Scientist: The target is a pentapeptide repeat protein from an unclassified Nostoc.

Target sequence: MDGEELRRRYAAGERDFSGLNLRGVNISGSEPMEDVFINIDLSGINLSGANLTDTILAGADLTDANLSNANLTSAHLGQCKLIRANLSGANLTKACLDVVKFMDTDMSGAELRSASISQTQLGNTNMSGAKHVSNVDWTGTTVRGLVLEDGSVLNDDHDW

Starting minibinder: MDKAEKILYKVLFLLREKAVEILIEIKDDPGKKKEKQEALDIFQIATKLDDAVEAGDEKRQKEVLREALKRFGEYIELVKEEVEKYINQ

Here is the predicted structure of the unmutated complex.
Amino acid sequence: MDGEELRRRYAAGERDFSGLNLRGVNISGSEPMEDVFINIDLSGINLSGANLTDTILAGADLTDANLSNANLTSAHLGQCKLIRANLSGANLTKACLDVVKFMDTDMSGAELRSASISQTQLGNTNMSGAKHVSNVDWTGTTVRGLVLEDGSVLNDDHDW
Amino acid sequence: MDKAEKILYKVLFLLREKAVEILIEIKDDPGKKKEKQEALDIFQIATKLDDAVEAGDEKRQKEVLREALKRFGEYIELVKEEVEKYINQ
């Protein structure tokens, strides 16, 4: 399944894409389509357990998305909205999450080794049990109500 | 979708595509901090534009488009003339 097919099925009302193999798919669209809306709305999509390795999702609205236990290794999620998204248990190794809108996001138990979460705002975001948080690029990121990997809560703006 | 909205989304698409292209080319090379920062700056302009579109703030949309033309005009060359017409309305 390619990115255009996924977007078409989502526009037709489908929400369950759990467990699918979407490795290397450009969901953000690489095709010039003058008369087609190209702002990617995937709000509420279920991608739980999906293989999203090397997937391009830049700029997508993933508000209320279920990405729990997804493999997002090396995925490009820059400039996404992850408001109320579920990333619990996701593999975010080397993922780009720069300039992302995090609010009420669940990243509990996520694998974050070598991920980039720079120039981002983390509001009310749960990282309890997250792994390799010290390996993340947090440059320029601010926090409010962040639950750290040990379960403690950080309520202040914090330069990483 | 009206003509102004189409222009705005074309710019967003081109900026996002370029930012991702840069990030893919540099991978995780720590010696490419300047290139990494350029991709982040592109994403920040895309965020400003997206926010201005969501707010319906036409004046702010044009301000952000002028900044995009000044800093990243080569990356939006495909739509540069349309953008210039729009911001001068």

Colleague: All the structures and binding outcomes here are computer predictions, not measurements.

Scientist: What does L12K do? The binder's Leu12, on helix 1, has no consistent contact with the target.

Colleague: It is predicted to bind far worse, and the mutant cannot be placed reliably on the target. Lost contacts don't explain that, though the leucine may support the binder's own packing in a way a charged lysine cannot. The starting sequence stays as the working design.

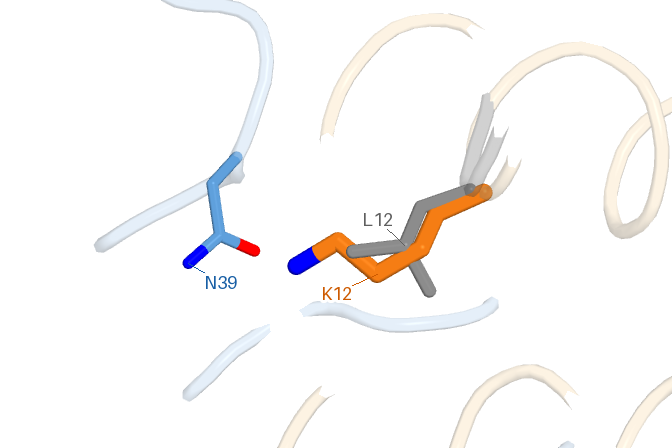
L12K is overlaid on the earlier design's pose near target Asn39, with the old side chain in gray, the new one in orange and target residues in blue. Only one of the repeated predictions is pictured each time, with dashes for its possible hydrogen bonds; a bond that most other predictions lack is treated as absent in the text.

Scientist: On helix 2, the binder's Ala46 rests against target Gln79. What about A46H?

Colleague: That is a large predicted loss, with no dependable binding arrangement. An alanine so close to the target probably leaves too little room for a histidine ring.

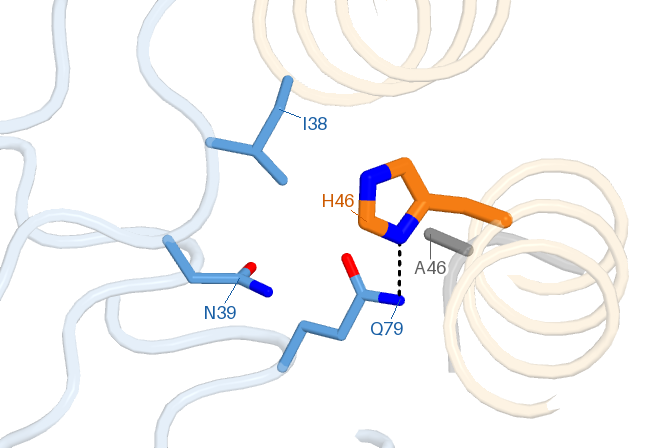
A46H is shown with target Ile38, Asn39 and Gln79.

Scientist: K6A/I24F/D50E touches both helices. The binder's Lys6 grazes target Asp35, Ile24 lies against target His76, and Asp50 forms a salt bridge with target Lys81. How does it fare?

Colleague: It comes out far behind in the prediction, and its position on the target is uncertain. A bulky phenylalanine or a longer acid might disturb the fit, but the three changes cannot be judged separately.

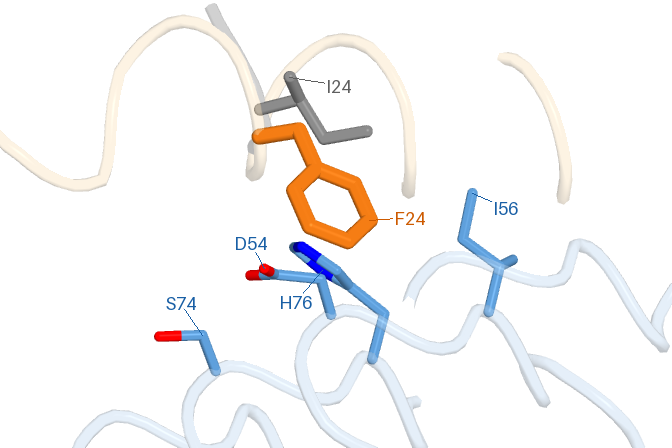
I24F is overlaid on the earlier design's pose beside target Asp54, Ile56, Ser74 and His76.

Scientist: And R16L? Arg16, on the binder's helix 1, sits against target Gly59 and hydrogen bonds to target Gln79.

Colleague: It is predicted to be strongly deleterious. No convincing complex emerges, so I can't tell whether the trouble is the missing arginine contacts or the shape of leucine.

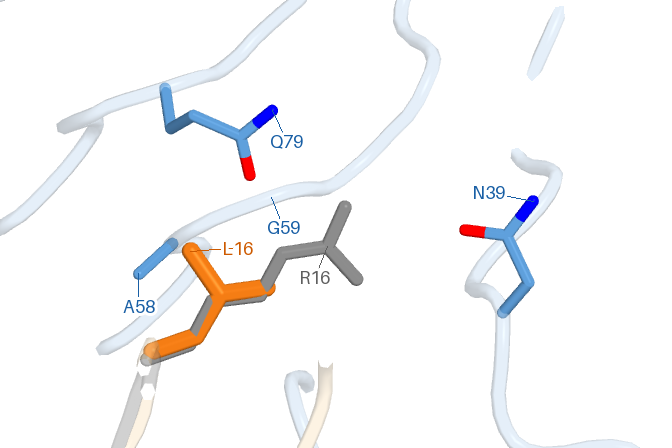
R16L is overlaid on the earlier design's pose among target Asn39, Ala58, Gly59 and Gln79.

Scientist: Take F13K/L49I/K85E. The binder's Phe13 covers target Gly29 and Ser30, while Leu49 on helix 2 and Lys85 on helix 4 make no lasting target contact.

Colleague: This mutant is predicted to bind better and becomes the working design. Lys13 hydrogen bonds to the backbone of target Glu31 and lies along target Met33 and Val36. The binder's Lys10 and Leu14 also reach that methionine, while its Tyr9 leaves target Phe37. Ile49 and Glu85 remain off the interface, but that is not enough to give Lys13 the credit.

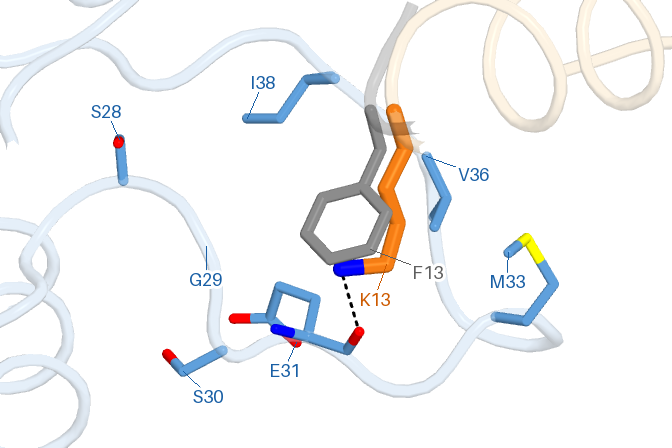
F13K is shown with target Ser28, Gly29, Ser30, Glu31, Met33, Val36 and Ile38.

Scientist: How does L12K do in this background, where the binder's Leu12 just brushes target Asn39 and Gln79?

Colleague: It is predicted to weaken binding, so leucine stays. Lys12 only skims target Asn39, and the binder's Asp50 loses a hydrogen bond to that residue. The binder's Arg16 trades its contacts with target Gly59 and Gln79 for a hydrogen bond to the backbone of target Ala58. A charge here seems to unsettle its neighbours.

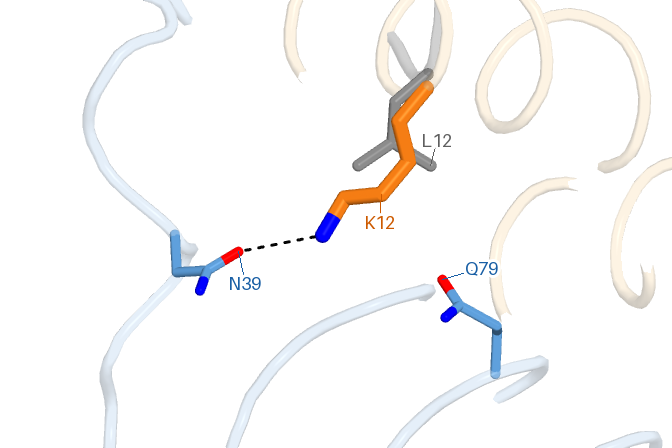
L12K is shown beside target Asn39 and Gln79.

Scientist: What about the reversal, K13F? The binder's Lys13 currently engages the target's Glu31 backbone, Met33 and Val36.

Colleague: That is predicted to be neutral. Phe13 returns to target Gly29 and Ser30, and the hydrogen bond from binder Asp50 to target Asn39 disappears. Either side chain apparently suits this loop, which suggests the earlier gain owes something to L49I, K85E or both, though contacts don't show how. The working design keeps Lys13.

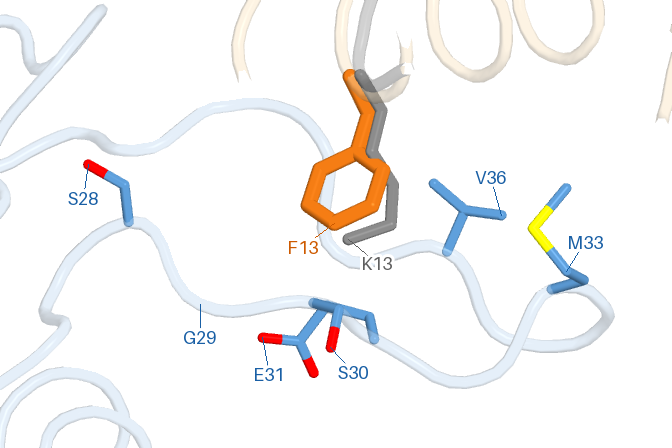
K13F is shown with target Ser28, Gly29, Ser30, Glu31, Met33 and Val36.

Scientist: Leu40, on the binder's helix 2, leans on target Asp98 and Gln119. What happens with L40I?

Colleague: It gives a predicted gain and is carried forward. Ile40 touches the same residues, the binder's Phe43 picks up target Ala58, and its Lys36 loses a salt bridge to target Asp98. Branching nearer the backbone may seat the helix a little differently, although this mixed exchange of contacts doesn't settle the reason.

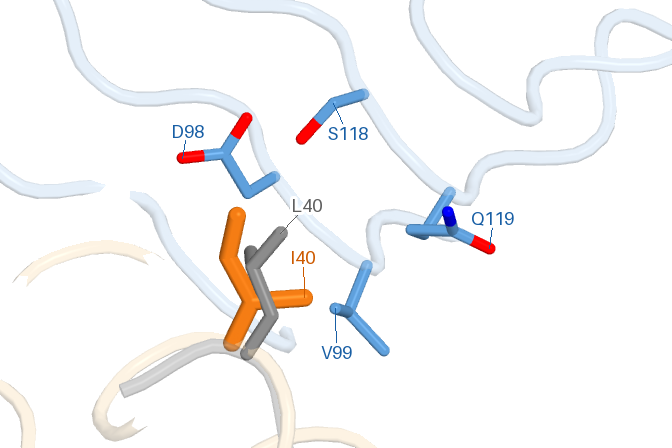
L40I is shown with target Asp98, Val99, Ser118 and Gln119.

Scientist: And I24W, where the binder's isoleucine meets target His76?

Colleague: The mutant comes out behind in the prediction. Trp24 still meets the histidine but finds no new partner, and the binder's Tyr9 loses touch with target Asn39. The large ring may nudge helix 1 out of position.

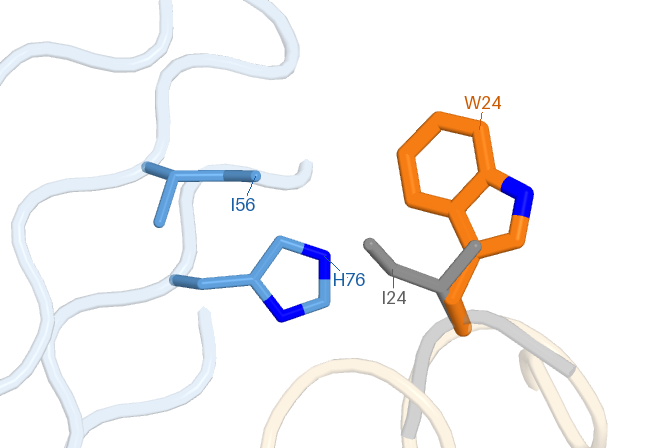
I24W is shown beside target Ile56 and His76.

Scientist: The binder's Phe43, on helix 2, spreads over target Ala58, Gly78, Gln79 and Val99. What does F43Y do?

Colleague: Predicted binding is about the same, and Phe43 stays. Tyrosine covers the same patch, though the binder's Tyr9 again parts from target Asn39. The aromatic ring probably does the work, with the hydroxyl adding little.

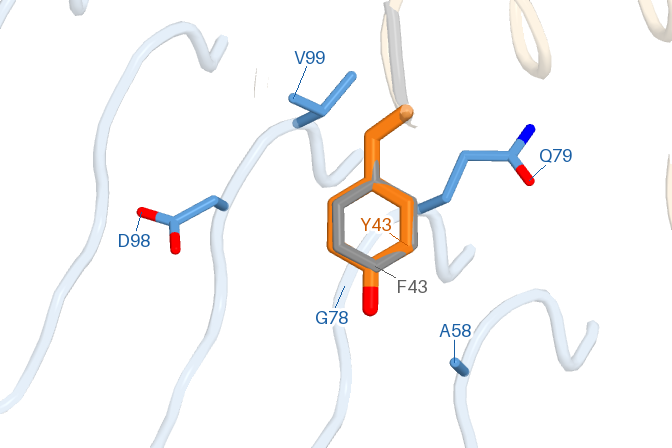
F43Y is shown with target Ala58, Gly78, Gln79, Asp98 and Val99.

Scientist: How about R16V? The binder's Arg16 now hydrogen bonds to target Asn39 and Gln79 and rests on target Gly59.

Colleague: It is predicted to be beneficial and joins the working design. Val16 nestles against target Ala58, Gly59 and Gln79. The binder's Lys10 and Lys13 reach target Ile38, Lys13 moves its hydrogen bond from the backbone of target Glu31 to that of Ser28, and binder Phe43 leaves target Ala58. A compact side chain may let helix 1 settle closer. Given leucine's large predicted loss, shape seems to matter beyond hydrophobicity, although that mutant has a different background.

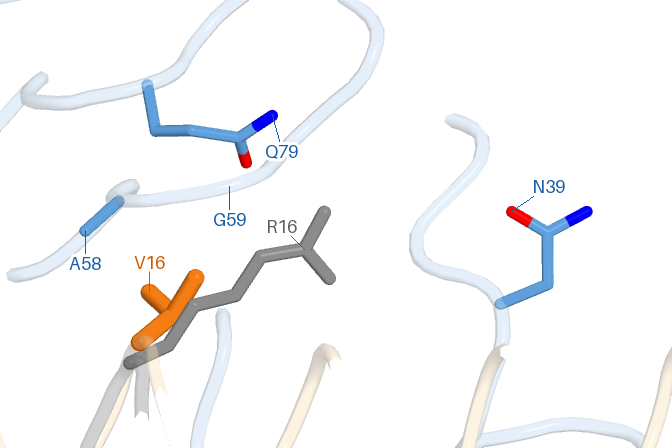
R16V is shown among target Asn39, Ala58, Gly59 and Gln79.

Scientist: On helix 2, the binder's Gln44 touches target Val99. Where does Q44I land?

Colleague: It comes out level in the prediction, so glutamine is retained. Ile44 touches the same valine, while the binder's Lys13 slips off target Ile38. Extra hydrophobicity seems to offer little here.

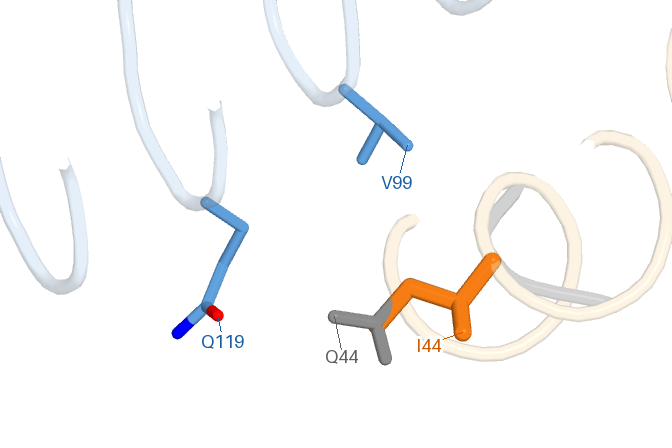
Q44I is shown beside target Val99 and Gln119.

Scientist: E17K reverses a charge on helix 1, where the binder's Glu17 lies against target Ser30. What follows?

Colleague: A large predicted loss. Lys17 finds no stable partner on the target. Along the same helix, Lys10 loses target Ile38, Lys13 its hydrogen bond to target Ser28, and Val16 its contact with target Gln79. Glu17 has no salt bridge to the target, so it may instead help position the binder's Lys13, one turn away, which another lysine would repel.

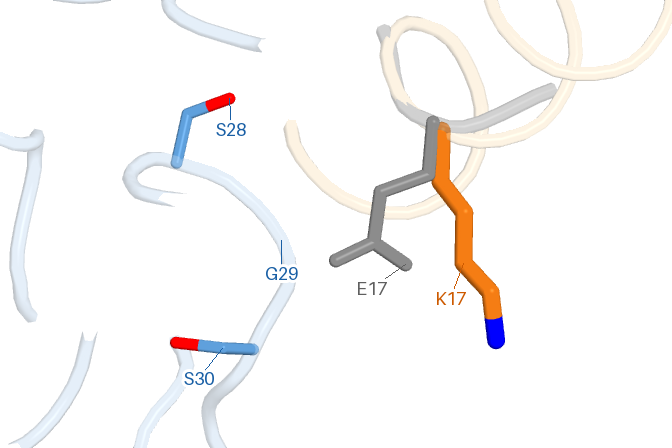
E17K is shown with target Ser28, Gly29 and Ser30.

Scientist: Consider E17R/D28V/D50F. In the binder, Glu17 meets target Ser30, the loop residue Asp28 lightly contacts target Lys94, and Asp50 pairs with target Lys81.

Colleague: This mutant is predicted to bind much worse and has no trustworthy placement. It removes three acids, and phenylalanine cannot replace a salt bridge. A positive charge at position 17 may also hurt, as with E17K, but the blame cannot be divided.

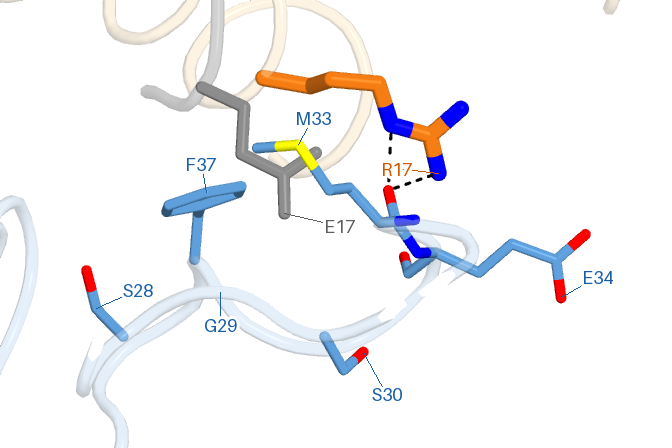
E17R is shown with target Ser28, Gly29, Ser30, Met33, Glu34 and Phe37.

Scientist: What about Y9V? Tyr9, on the binder's helix 1, lies across target Ile38 and Asn39.

Colleague: It is predicted to be deleterious. Val9 makes no regular contact with the target, and the binder's Lys13 loses target Met33. Valine is probably too short to span the gap that the ring fills.

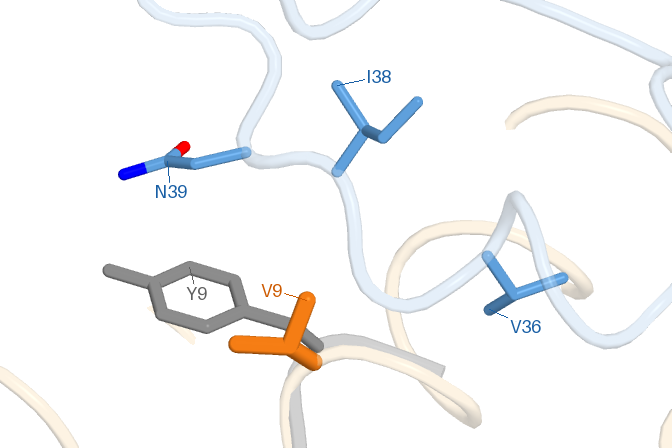
Y9V is shown with target Val36, Ile38 and Asn39.

Scientist: In the working design, Lys36 on helix 2 once more has its salt bridge to target Asp98, along with a hydrogen bond to target Ser116. How does K36G fare?

Colleague: It is predicted to weaken binding greatly. Gly36 keeps neither interaction. Over on helix 1, Lys13 loses target Ser28 and Ile38, and Val16 loses target Gln79. The lysine likely anchors this end of the interface, and glycine may also loosen the helix.

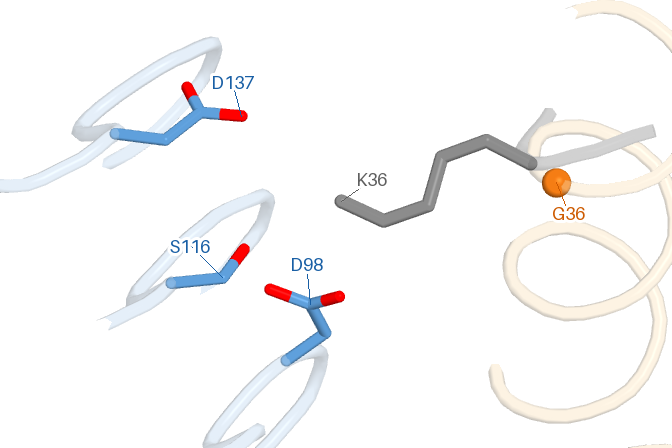
K36G is shown with target Asp98, Ser116 and Asp137.

Scientist: Which design comes out best overall?

Colleague: The one carrying F13K/R16V/L40I/L49I/K85E. It is predicted to bind far better than the start, and its interface is modelled with confidence.

Its sequence: MDKAEKILYKVLKLLVEKAVEILIEIKDDPGKKKEKQEAIDIFQIATKIDDAVEAGDEKRQKEVLREALKRFGEYIELVKEEVEEYINQ

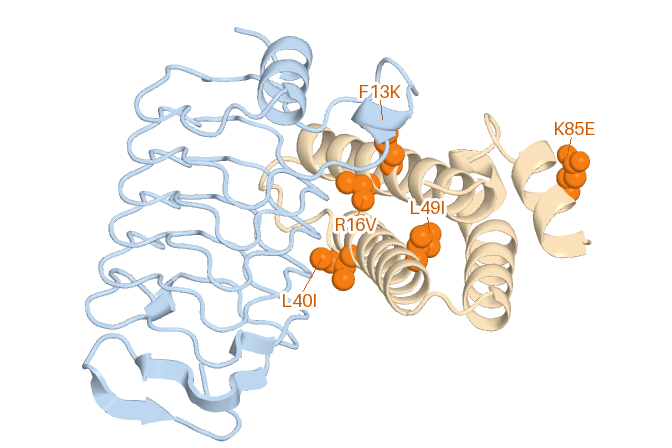
The whole final complex is shown with the target in pale blue, the binder in pale orange and side chains that differ from the start as orange spheres.

Scientist: So what does this target want from a binder?

Colleague: The predictions favor two helices with closely fitted side chains at the centre. Compact Val16 lies on target Ala58, Gly59 and Gln79, small Ala46 beside that glutamine, and an aromatic ring at 43, phenylalanine or tyrosine, over target Gly78, Gln79 and Val99. Binder Val20 and Ile24 meet target His76, and isoleucine is preferred to leucine at 40, against target Asp98 and Gln119.

Along helix 1, they favor the reach of Tyr9 toward target Ile38 and Asn39, and Glu17 beside target Ser30. Helix 2 supplies complementary charges: Lys36 for target Asp98, Asp50 for target Lys81 and Asp51 for target Lys101, although no mutant isolates either of those binder acids. There is more freedom at binder position 13, which accepts lysine or phenylalanine, and at 44, which accepts glutamine or isoleucine.

In the binder, the predictions argue against lysine at 12 or 17, histidine at 46, tryptophan at 24 and, at least in the starting background, leucine at 16. They also disfavor shortening Tyr9 to valine or reducing Lys36 to glycine.